# Reshaping a minibinder against a Listeriaceae effector binding protein

The starting design was a 78-residue minibinder with three helices. Its target was an integron-associated effector binding protein domain-containing protein from Listeriaceae, possibly one domain of a longer chain. All structures and binding effects here were computed, not measured.

Target sequence: MAFEIVELKKETFTGNKVEIPEFDPQKGFGPMSEIKAAAYTNFATNEKDYVGINASLDGLQYYIVASVNSESGDTTFDIPEGKYAKFVTSETDRPALDGFIGASYGEVSQSDTVGIAGSFNLEDLREVDFTLYIPVVSK

Starting binder sequence: SESEEEEEERRQADLLNKAAREFKKLFRANGGDVNGIIERVMKNNPDLTPEGRKALGFIISQLIPALAEEREKREAQQ

Predicted complex (target, then binder):
């Protein structure tokens, strides 16, 4: 399996966050995906300007909907400059996108050259196709 | 067919819970090789479907930062 490793510059995003429930194997992706989709609808004030950030803070899981161009919101989040594993899909169904995130972690885990790092992953919703960045470090 | 589907869903849920517990245990014991822990847990649970492996990967994406924070707090108190 081959995925693309890219270098990203530091970016600072400002916006709003919602707490995401722990994954429930009996319910699958539906409940959390619904919360993420609603958060995007409620918080993204214009199309193609916002990203989604899946982040853990103090043992809680959050989905942050934010923009480099926003000056308001309950959250500011910095992505560090560094290496990221990049994954792209034409899928549009939110539960399928959350499954794609999981599949992407499985793919990075098979790498002999990079290891999974960081406390977040970035959904670059500004792109035409859903684009996921997972922070990585060289092994 | 419906009975089989419901039984398989429950079995997959049980396997996911088991795999998540295994991940936590291995991470707490030795957390430095996240890729290796993931691969070991996947290998130990070969009956997960492709959908189950996606779900496990997602669960693991949430666990990694939470467990890393837990370890940092514990080490800071030593």
């Amino acid at each position: 399996m081959a995925f693309e490793i890219v270098e990203l510059k530091k970016e600072t995003f400002t916006g709003n966050k919602v707490e995401i429930p722990e994954f429930d194997p009996q319910k699958g992706f539906g409940p959390m995906s619904e919360i993420k989709a609603a958060a995007y609808t409620n918080f993204a004030t214009n199309e193609k300007d916002y990203v989604g950030i899946n982040a853990s803070l103090d043992g809680l899981q959050y989905y942050i909907v934010a923009s480099v161009n926003s000056e308001s919101g309950d959250t500011t989040f910095d992505i560090p400059e560094g290496k990221y594993a990049k994954f792209v899909t034409s899928e549009t169904d939110r539960p399928a996108l959350d499954g794609f995130i999981g599949a992407s972690y499985g793919e990075v885990s098979q790498s002999d050259t990079v290891g999974i790092a960081g406390s977040f992953n970035l959904e670059d919703l500004r792109e035409v196709d859903f684009t996921l960045y997972i922070p990585v470090v060289s092994k | 067919s419906e009975s089989e589907e419901e039984e398989e869903e429950r079995r997959q849920a049980d396997l996911l819970n088991k795999a998540a517990r295994e991940f936590k245990k291995l991470f707490r014991a030795n957390g430095g090789d996240v890729n290796g822990i993931i691969e070991r847990v996947m290998k130990n649970n070969p009956d997960l479907t492709p959908e189950g492996r996606k779900a496990l990967g997602f669960i693991i994406s949430q666990l990694i930062p939470a467990l890393a924070e837990e370890r940092e707090k514990r080490e800071a108190q030593q």

Binder helix 1 rested against the target loop holding P25 and Q26, while helix 2 met the region around target S109. Helix 3 ran from target F23, F29 and M32, past Y105, to the loop holding D58 and G59. Each round was compared with the working design, the best one found up to that point.

## The hydrophobic patch and its surroundings

Round 1 changed N to V at position 35, F to R at position 58 and I to V at position 59, a set predicted to be very harmful. No reliable binding arrangement emerged. Binder N35 had hydrogen-bonded to the target backbone, F58 had nestled among target F29, M32, D98 and I101, and I59 had touched target F23. Removing those hydrogen bonds or putting a charge in a largely hydrophobic patch could each be costly, but the effects could not be separated.

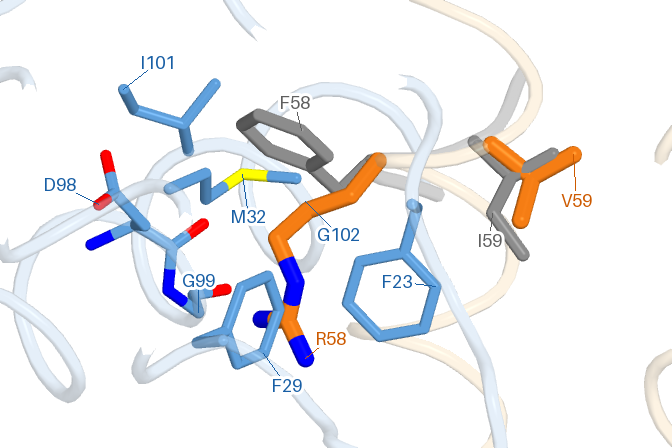
F to R at position 58 and I to V at position 59, overlaid near target F23, F29, M32 and I101, with old side chains gray, new ones orange and target residues blue. The close-ups each come from a single predicted structure, whose polar contacts are dashed; the text goes by what most predictions agree on, which may be fewer bonds.

In round 2, P to N at position 65 was predicted to be harmful. The proline had lain against target S56 and S119. Asparagine kept S119 and hydrogen-bonded to the backbone of target N54 and F120. Binder A68 and E69 also gained contacts, while binder K54 lost target A103. These mostly favorable-looking changes did not explain the setback.

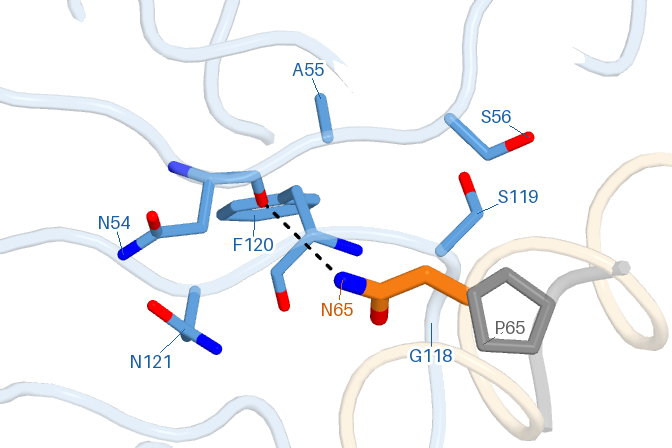
P to N at position 65, beside target N54, S56, S119 and F120.

Round 3 tried A to L at position 13, which was also predicted to be harmful. Both side chains touched target P25 and Q26, so the extra bulk found no new partner, and the contacts offered no clear cause.

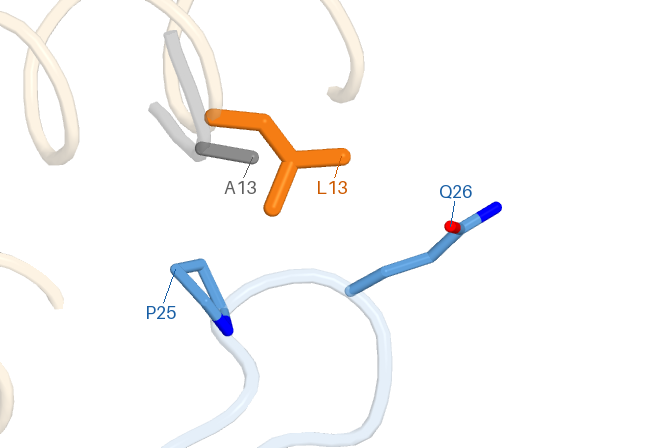
A to L at position 13, beside target P25 and Q26.

Round 4 combined N to Q at position 35, A to Y at position 55 and Q to T at position 62. The predicted effect was severely harmful, and the binder sat differently. Binder Q35 only grazed target P25, far from the asparagine's partners. Binder Y55 left target F23 for Y105 and the stretch from I116 to F120, while T62 traded target Q61 for I101. Tyrosine's new hydrogen bonds evidently did not make up for the lost arrangement.

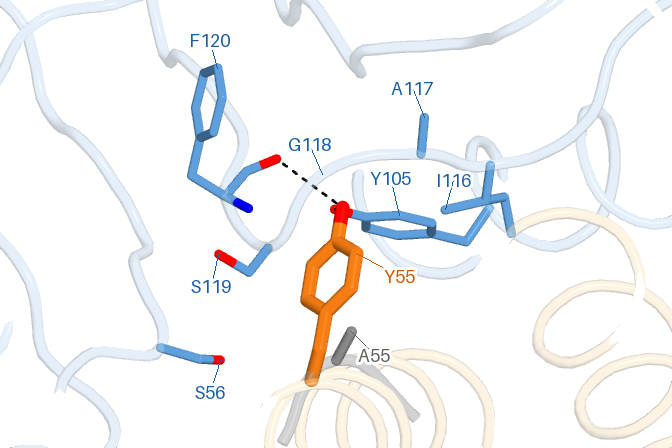
A to Y at position 55, with the binders overlaid near target Y105, I116, S119 and F120.

Round 5 introduced N to M at position 35, A to V at position 55 and Q to S at position 62, together predicted to be harmful. The binder again shifted. Its M35, unable to mimic an amide's hydrogen bonds, found no lasting partner. Its V55 moved from target F23 to G118, and S62 from target Q61 to G102 and Y105. The starting design remained the working design.

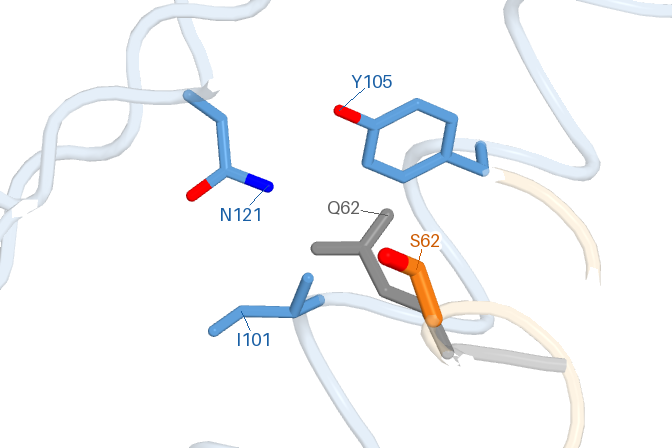
Q to S at position 62, with the binders overlaid near target I101, Y105 and N121.

## The polar edges

For round 6, E to R at position 39 was predicted to be helpful. Glutamate had simply leaned on target S109. Arginine kept that contact, reached target Q110 and hydrogen-bonded to the S109 backbone. Its long side chain can donate to a backbone carbonyl, as glutamate normally cannot, which probably outweighed the nearby positive charge of target K139. This variant became the working design.

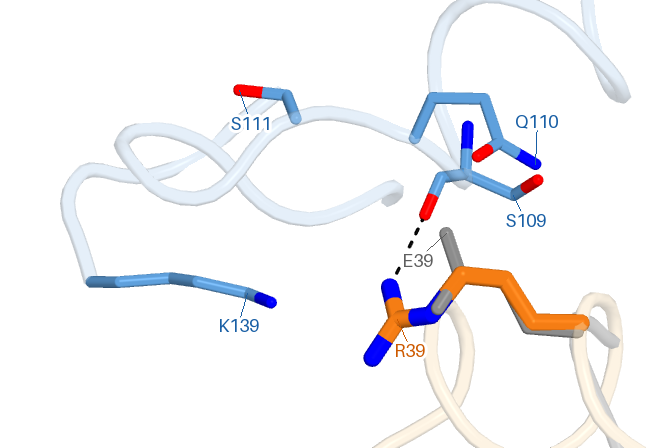
E to R at position 39, beside target S109, Q110 and K139.

Round 7 shortened E to D at position 69, a substitution predicted to be harmless but no improvement. Glutamate had hydrogen-bonded to the backbone of target D58 and G59, whereas aspartate only brushed G59. Elsewhere, binder L16 gained contact with target F23. The lost bonds may have been worth little because they held an acid close to the acidic target D58. The substitution was not kept.

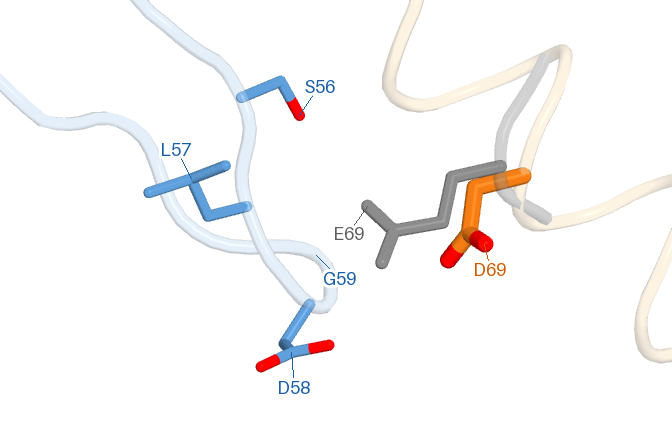
E to D at position 69, beside target S56, D58 and G59.

In round 8, N to L at position 35, R to Y at position 39 and K to R at position 73 were jointly predicted to be harmful. The binder changed position, and none of the new side chains held a consistent contact. Binder K73 had only skimmed target D58, so losing the hydrogen bonds from helix 2 was the likelier cause.

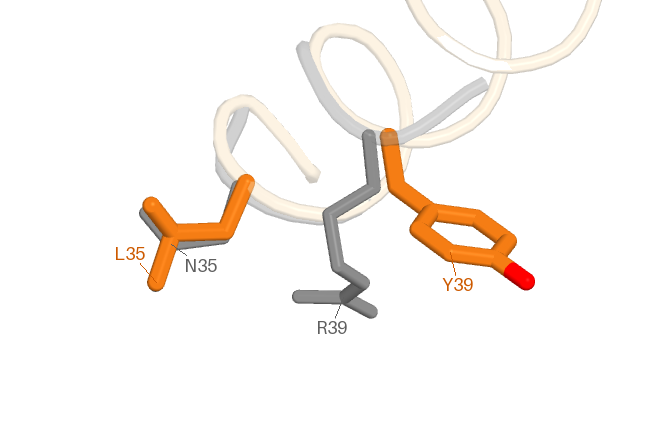
N to L at position 35 and R to Y at position 39, with the binders overlaid and no target residue near enough to draw.

## Along helix 3 and across to helix 1

Round 9 changed A to I at position 55, S to L at position 61 and Q to L at position 62. This was predicted to be very harmful, and the complex could not be modelled with confidence. The original residues had met target F23, Y105 and Q61, respectively. Branched side chains may have crowded this face of the helix.

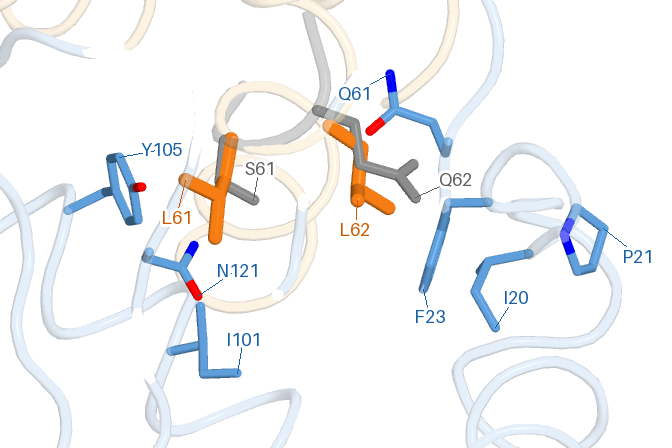
Q to L at position 62 and S to L at position 61, overlaid near target F23, Q61 and Y105.

Round 10 made A to M at position 55, I to M at position 59 and Q to M at position 62, with a predicted effect that was neutral. Binder M55 and M59 still touched target F23, and M55 added F29. Binder M62 reached target I20 and M32 while keeping its backbone hydrogen bond to target Q61, a bond that needs no particular side chain. Flexible methionine apparently fitted the available space without adding an advantage, and the working design stayed as it was.

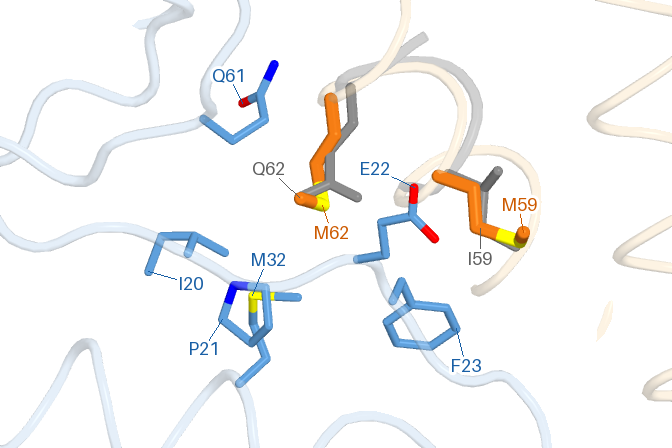
Q to M at position 62 and I to M at position 59, beside target I20, F23, M32 and Q61.

Round 11 brought N to R at position 17, N to D at position 30 and K to A at position 73, which were predicted to be harmless. Binder R17 settled more firmly against target P25. Position 30 had no regular partner before or after, and A73 lost the lysine's faint touch on target D58, from which binder E69 also withdrew. These peripheral changes brought no net gain and were dropped.

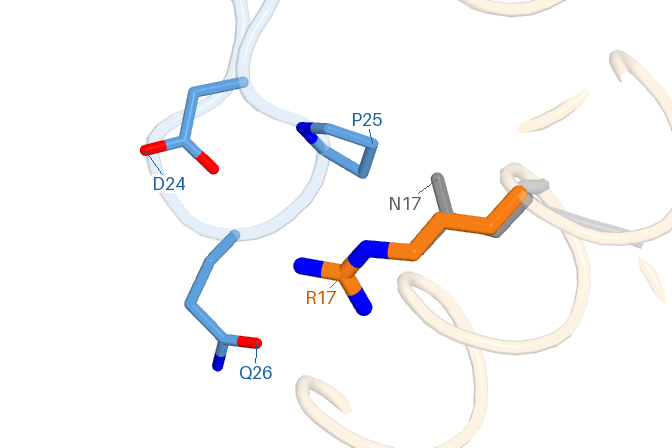
N to R at position 17, beside target D24, P25 and Q26.

Round 12 tested A to F at position 13, N to Y at position 35 and I to Y at position 59. The prediction was strongly harmful. In a rearranged complex, binder F13 left target P25 and Q26 for A117 and V137, Y35 bonded to the backbone of target F23, and Y59 left F23 for target Y105 and I116. The rings may have been too large for the original fit, though no single one could be blamed.

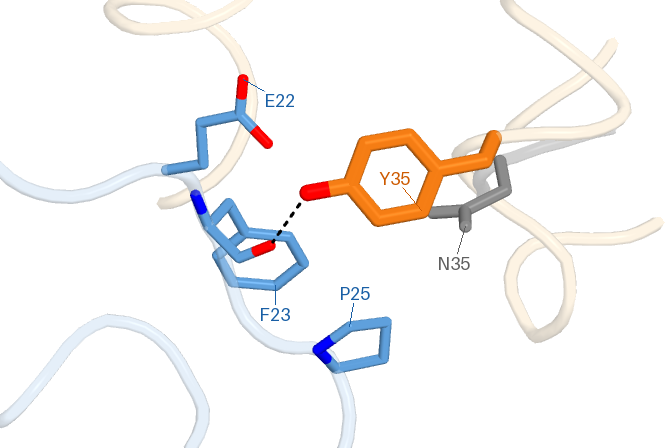
N to Y at position 35, with the binders overlaid near target E22, F23 and P25.

In round 13, P to F at position 65 was predicted to make little difference. Beyond the proline's partners, target S56 and S119, the ring reached target N54, A55, F120 and N121. There was evidently room, but covering this fairly polar surface earned nothing, and proline stayed.

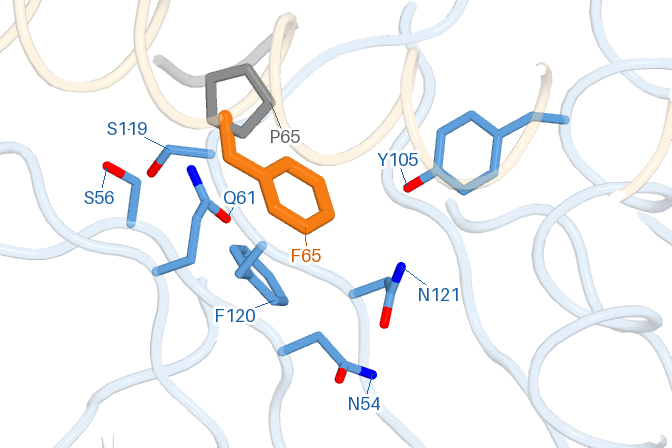
P to F at position 65, beside target N54, S56, S119, F120 and N121.

Round 14 changed only S to I at position 61, and this was predicted to be very harmful. Serine had sat against target Y105, while isoleucine ended up beside target Q61 in a displaced binder. Together with the leucine in round 9, this suggested that the space next to Y105 was too tight for a bulky hydrophobic group.

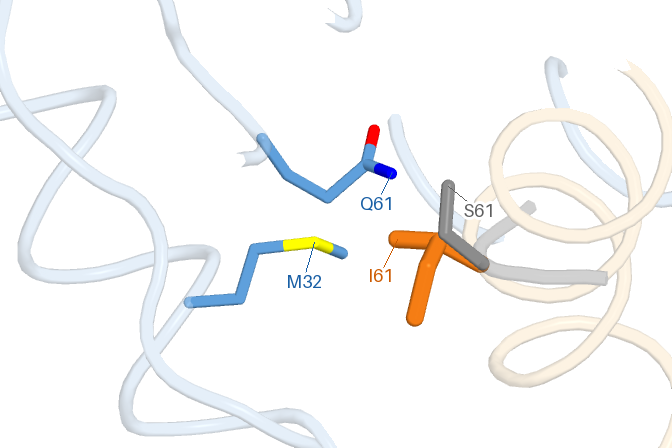
S to I at position 61, with the binders overlaid near target M32 and Q61.

## Around target S119 and D58

Round 15 joined N to R at position 17, P to N at position 65 and A to V at position 68, a combination predicted to be helpful. Binder R17 lightly brushed target D24, P25 and Q26, and N65 again bonded to the backbone of target N54 and F120. Binder V68 reached target G118 and S119, where alanine had held no stable contact. Binder I64 also gained target I116, and E69 shifted toward target S56.

All three substitutions entered the working design. Since N65 alone had been harmful in an earlier background, its value seemed to depend on its companions. Valine may have supported it by filling the adjacent space, but was never tested alone.

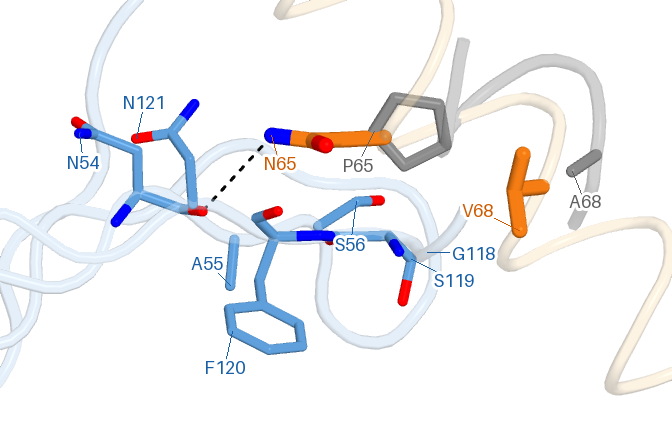
P to N at position 65 and A to V at position 68, beside target N54, G118, S119 and F120.

In round 16, A to N at position 13, R to L at position 17 and V to T at position 68 were predicted to be harmless, without being helpful. Binder N13 kept target P25 but lost Q26, and L17 rested on P25. Threonine, shaped much like valine, preserved the contacts with target G118 and S119 and added a hydrogen bond to the G118 backbone. Shape may have mattered more than polarity there. The set was not adopted.

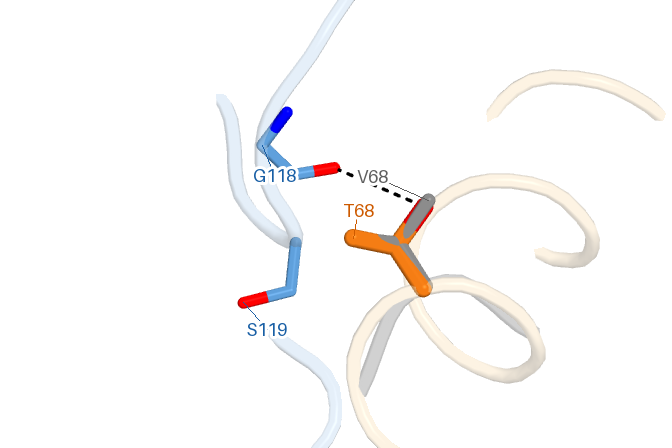
V to T at position 68, beside target G118 and S119.

Round 17 changed A to Q at position 66, E to T at position 69 and K to Y at position 73, leaving predicted binding about unchanged. Binder Q66, like alanine, only grazed target S56 and Q61, and now G59 too. Binder T69 gave up glutamate's hydrogen bonds to target S56, D58 and G59. Binder Y73 lost the salt bridge that lysine had by then formed with target D58, and I64 lost target I116. As in round 7, the bonds at this edge appeared dispensable. The working design was retained.

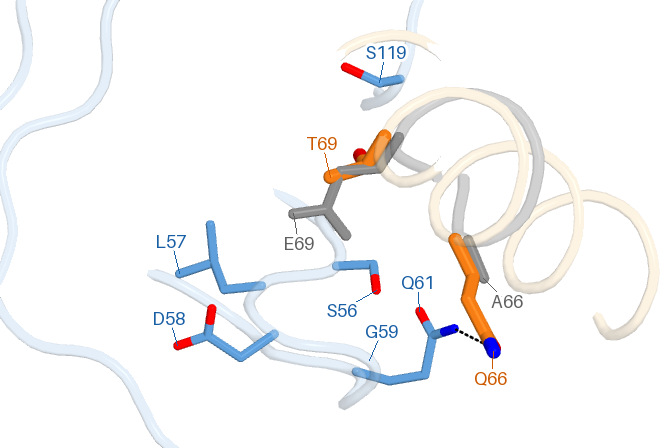
E to T at position 69 and A to Q at position 66, beside target S56, D58, G59 and Q61.

## What the target favored

The best design overall came from round 15, with R17, R39, N65 and V68 in place of the starting residues. It was predicted to bind better than the starting design, with a confidently modelled interface.

Final binder sequence: SESEEEEEERRQADLLRKAAREFKKLFRANGGDVNGIIRRVMKNNPDLTPEGRKALGFIISQLINALVEEREKREAQQ

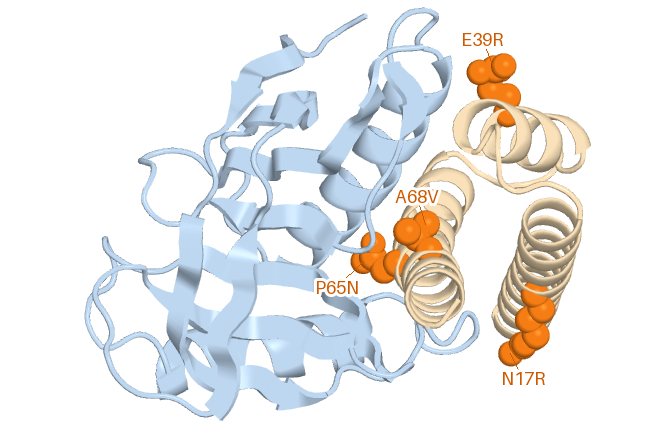
The whole final complex, with the target pale blue, the binder pale orange and side chains that differ from the start as orange spheres.

The predictions favored a hydrophobic center, with binder F58 among target F23, F29, M32 and I101, flanked by binder A55 and I59. Methionines at positions 55, 59 and 62 were tolerated together. Binder position 61 appeared to need a small residue such as serine against target Y105.

On helix 2, the predictions favored side chains that bond to the target backbone: N35 to target V108, V114 and I116, and R39 to target S109. Every variant lacking N35 fared worse, although each carried other substitutions too. Near target G118 to F120, they favored binder N65 accompanied by a compact, branched residue at position 68, either valine or threonine. Binder positions 17, 66, 69 and 73 looked more forgiving.

The predictions argued against bulk at binder position 61, leucine at position 13 and, less directly, a charge at position 58 or tyrosine at positions 55 and 59. Extra contacts alone were a poor guide, and both predicted gains came from additions that left the original binding arrangement intact.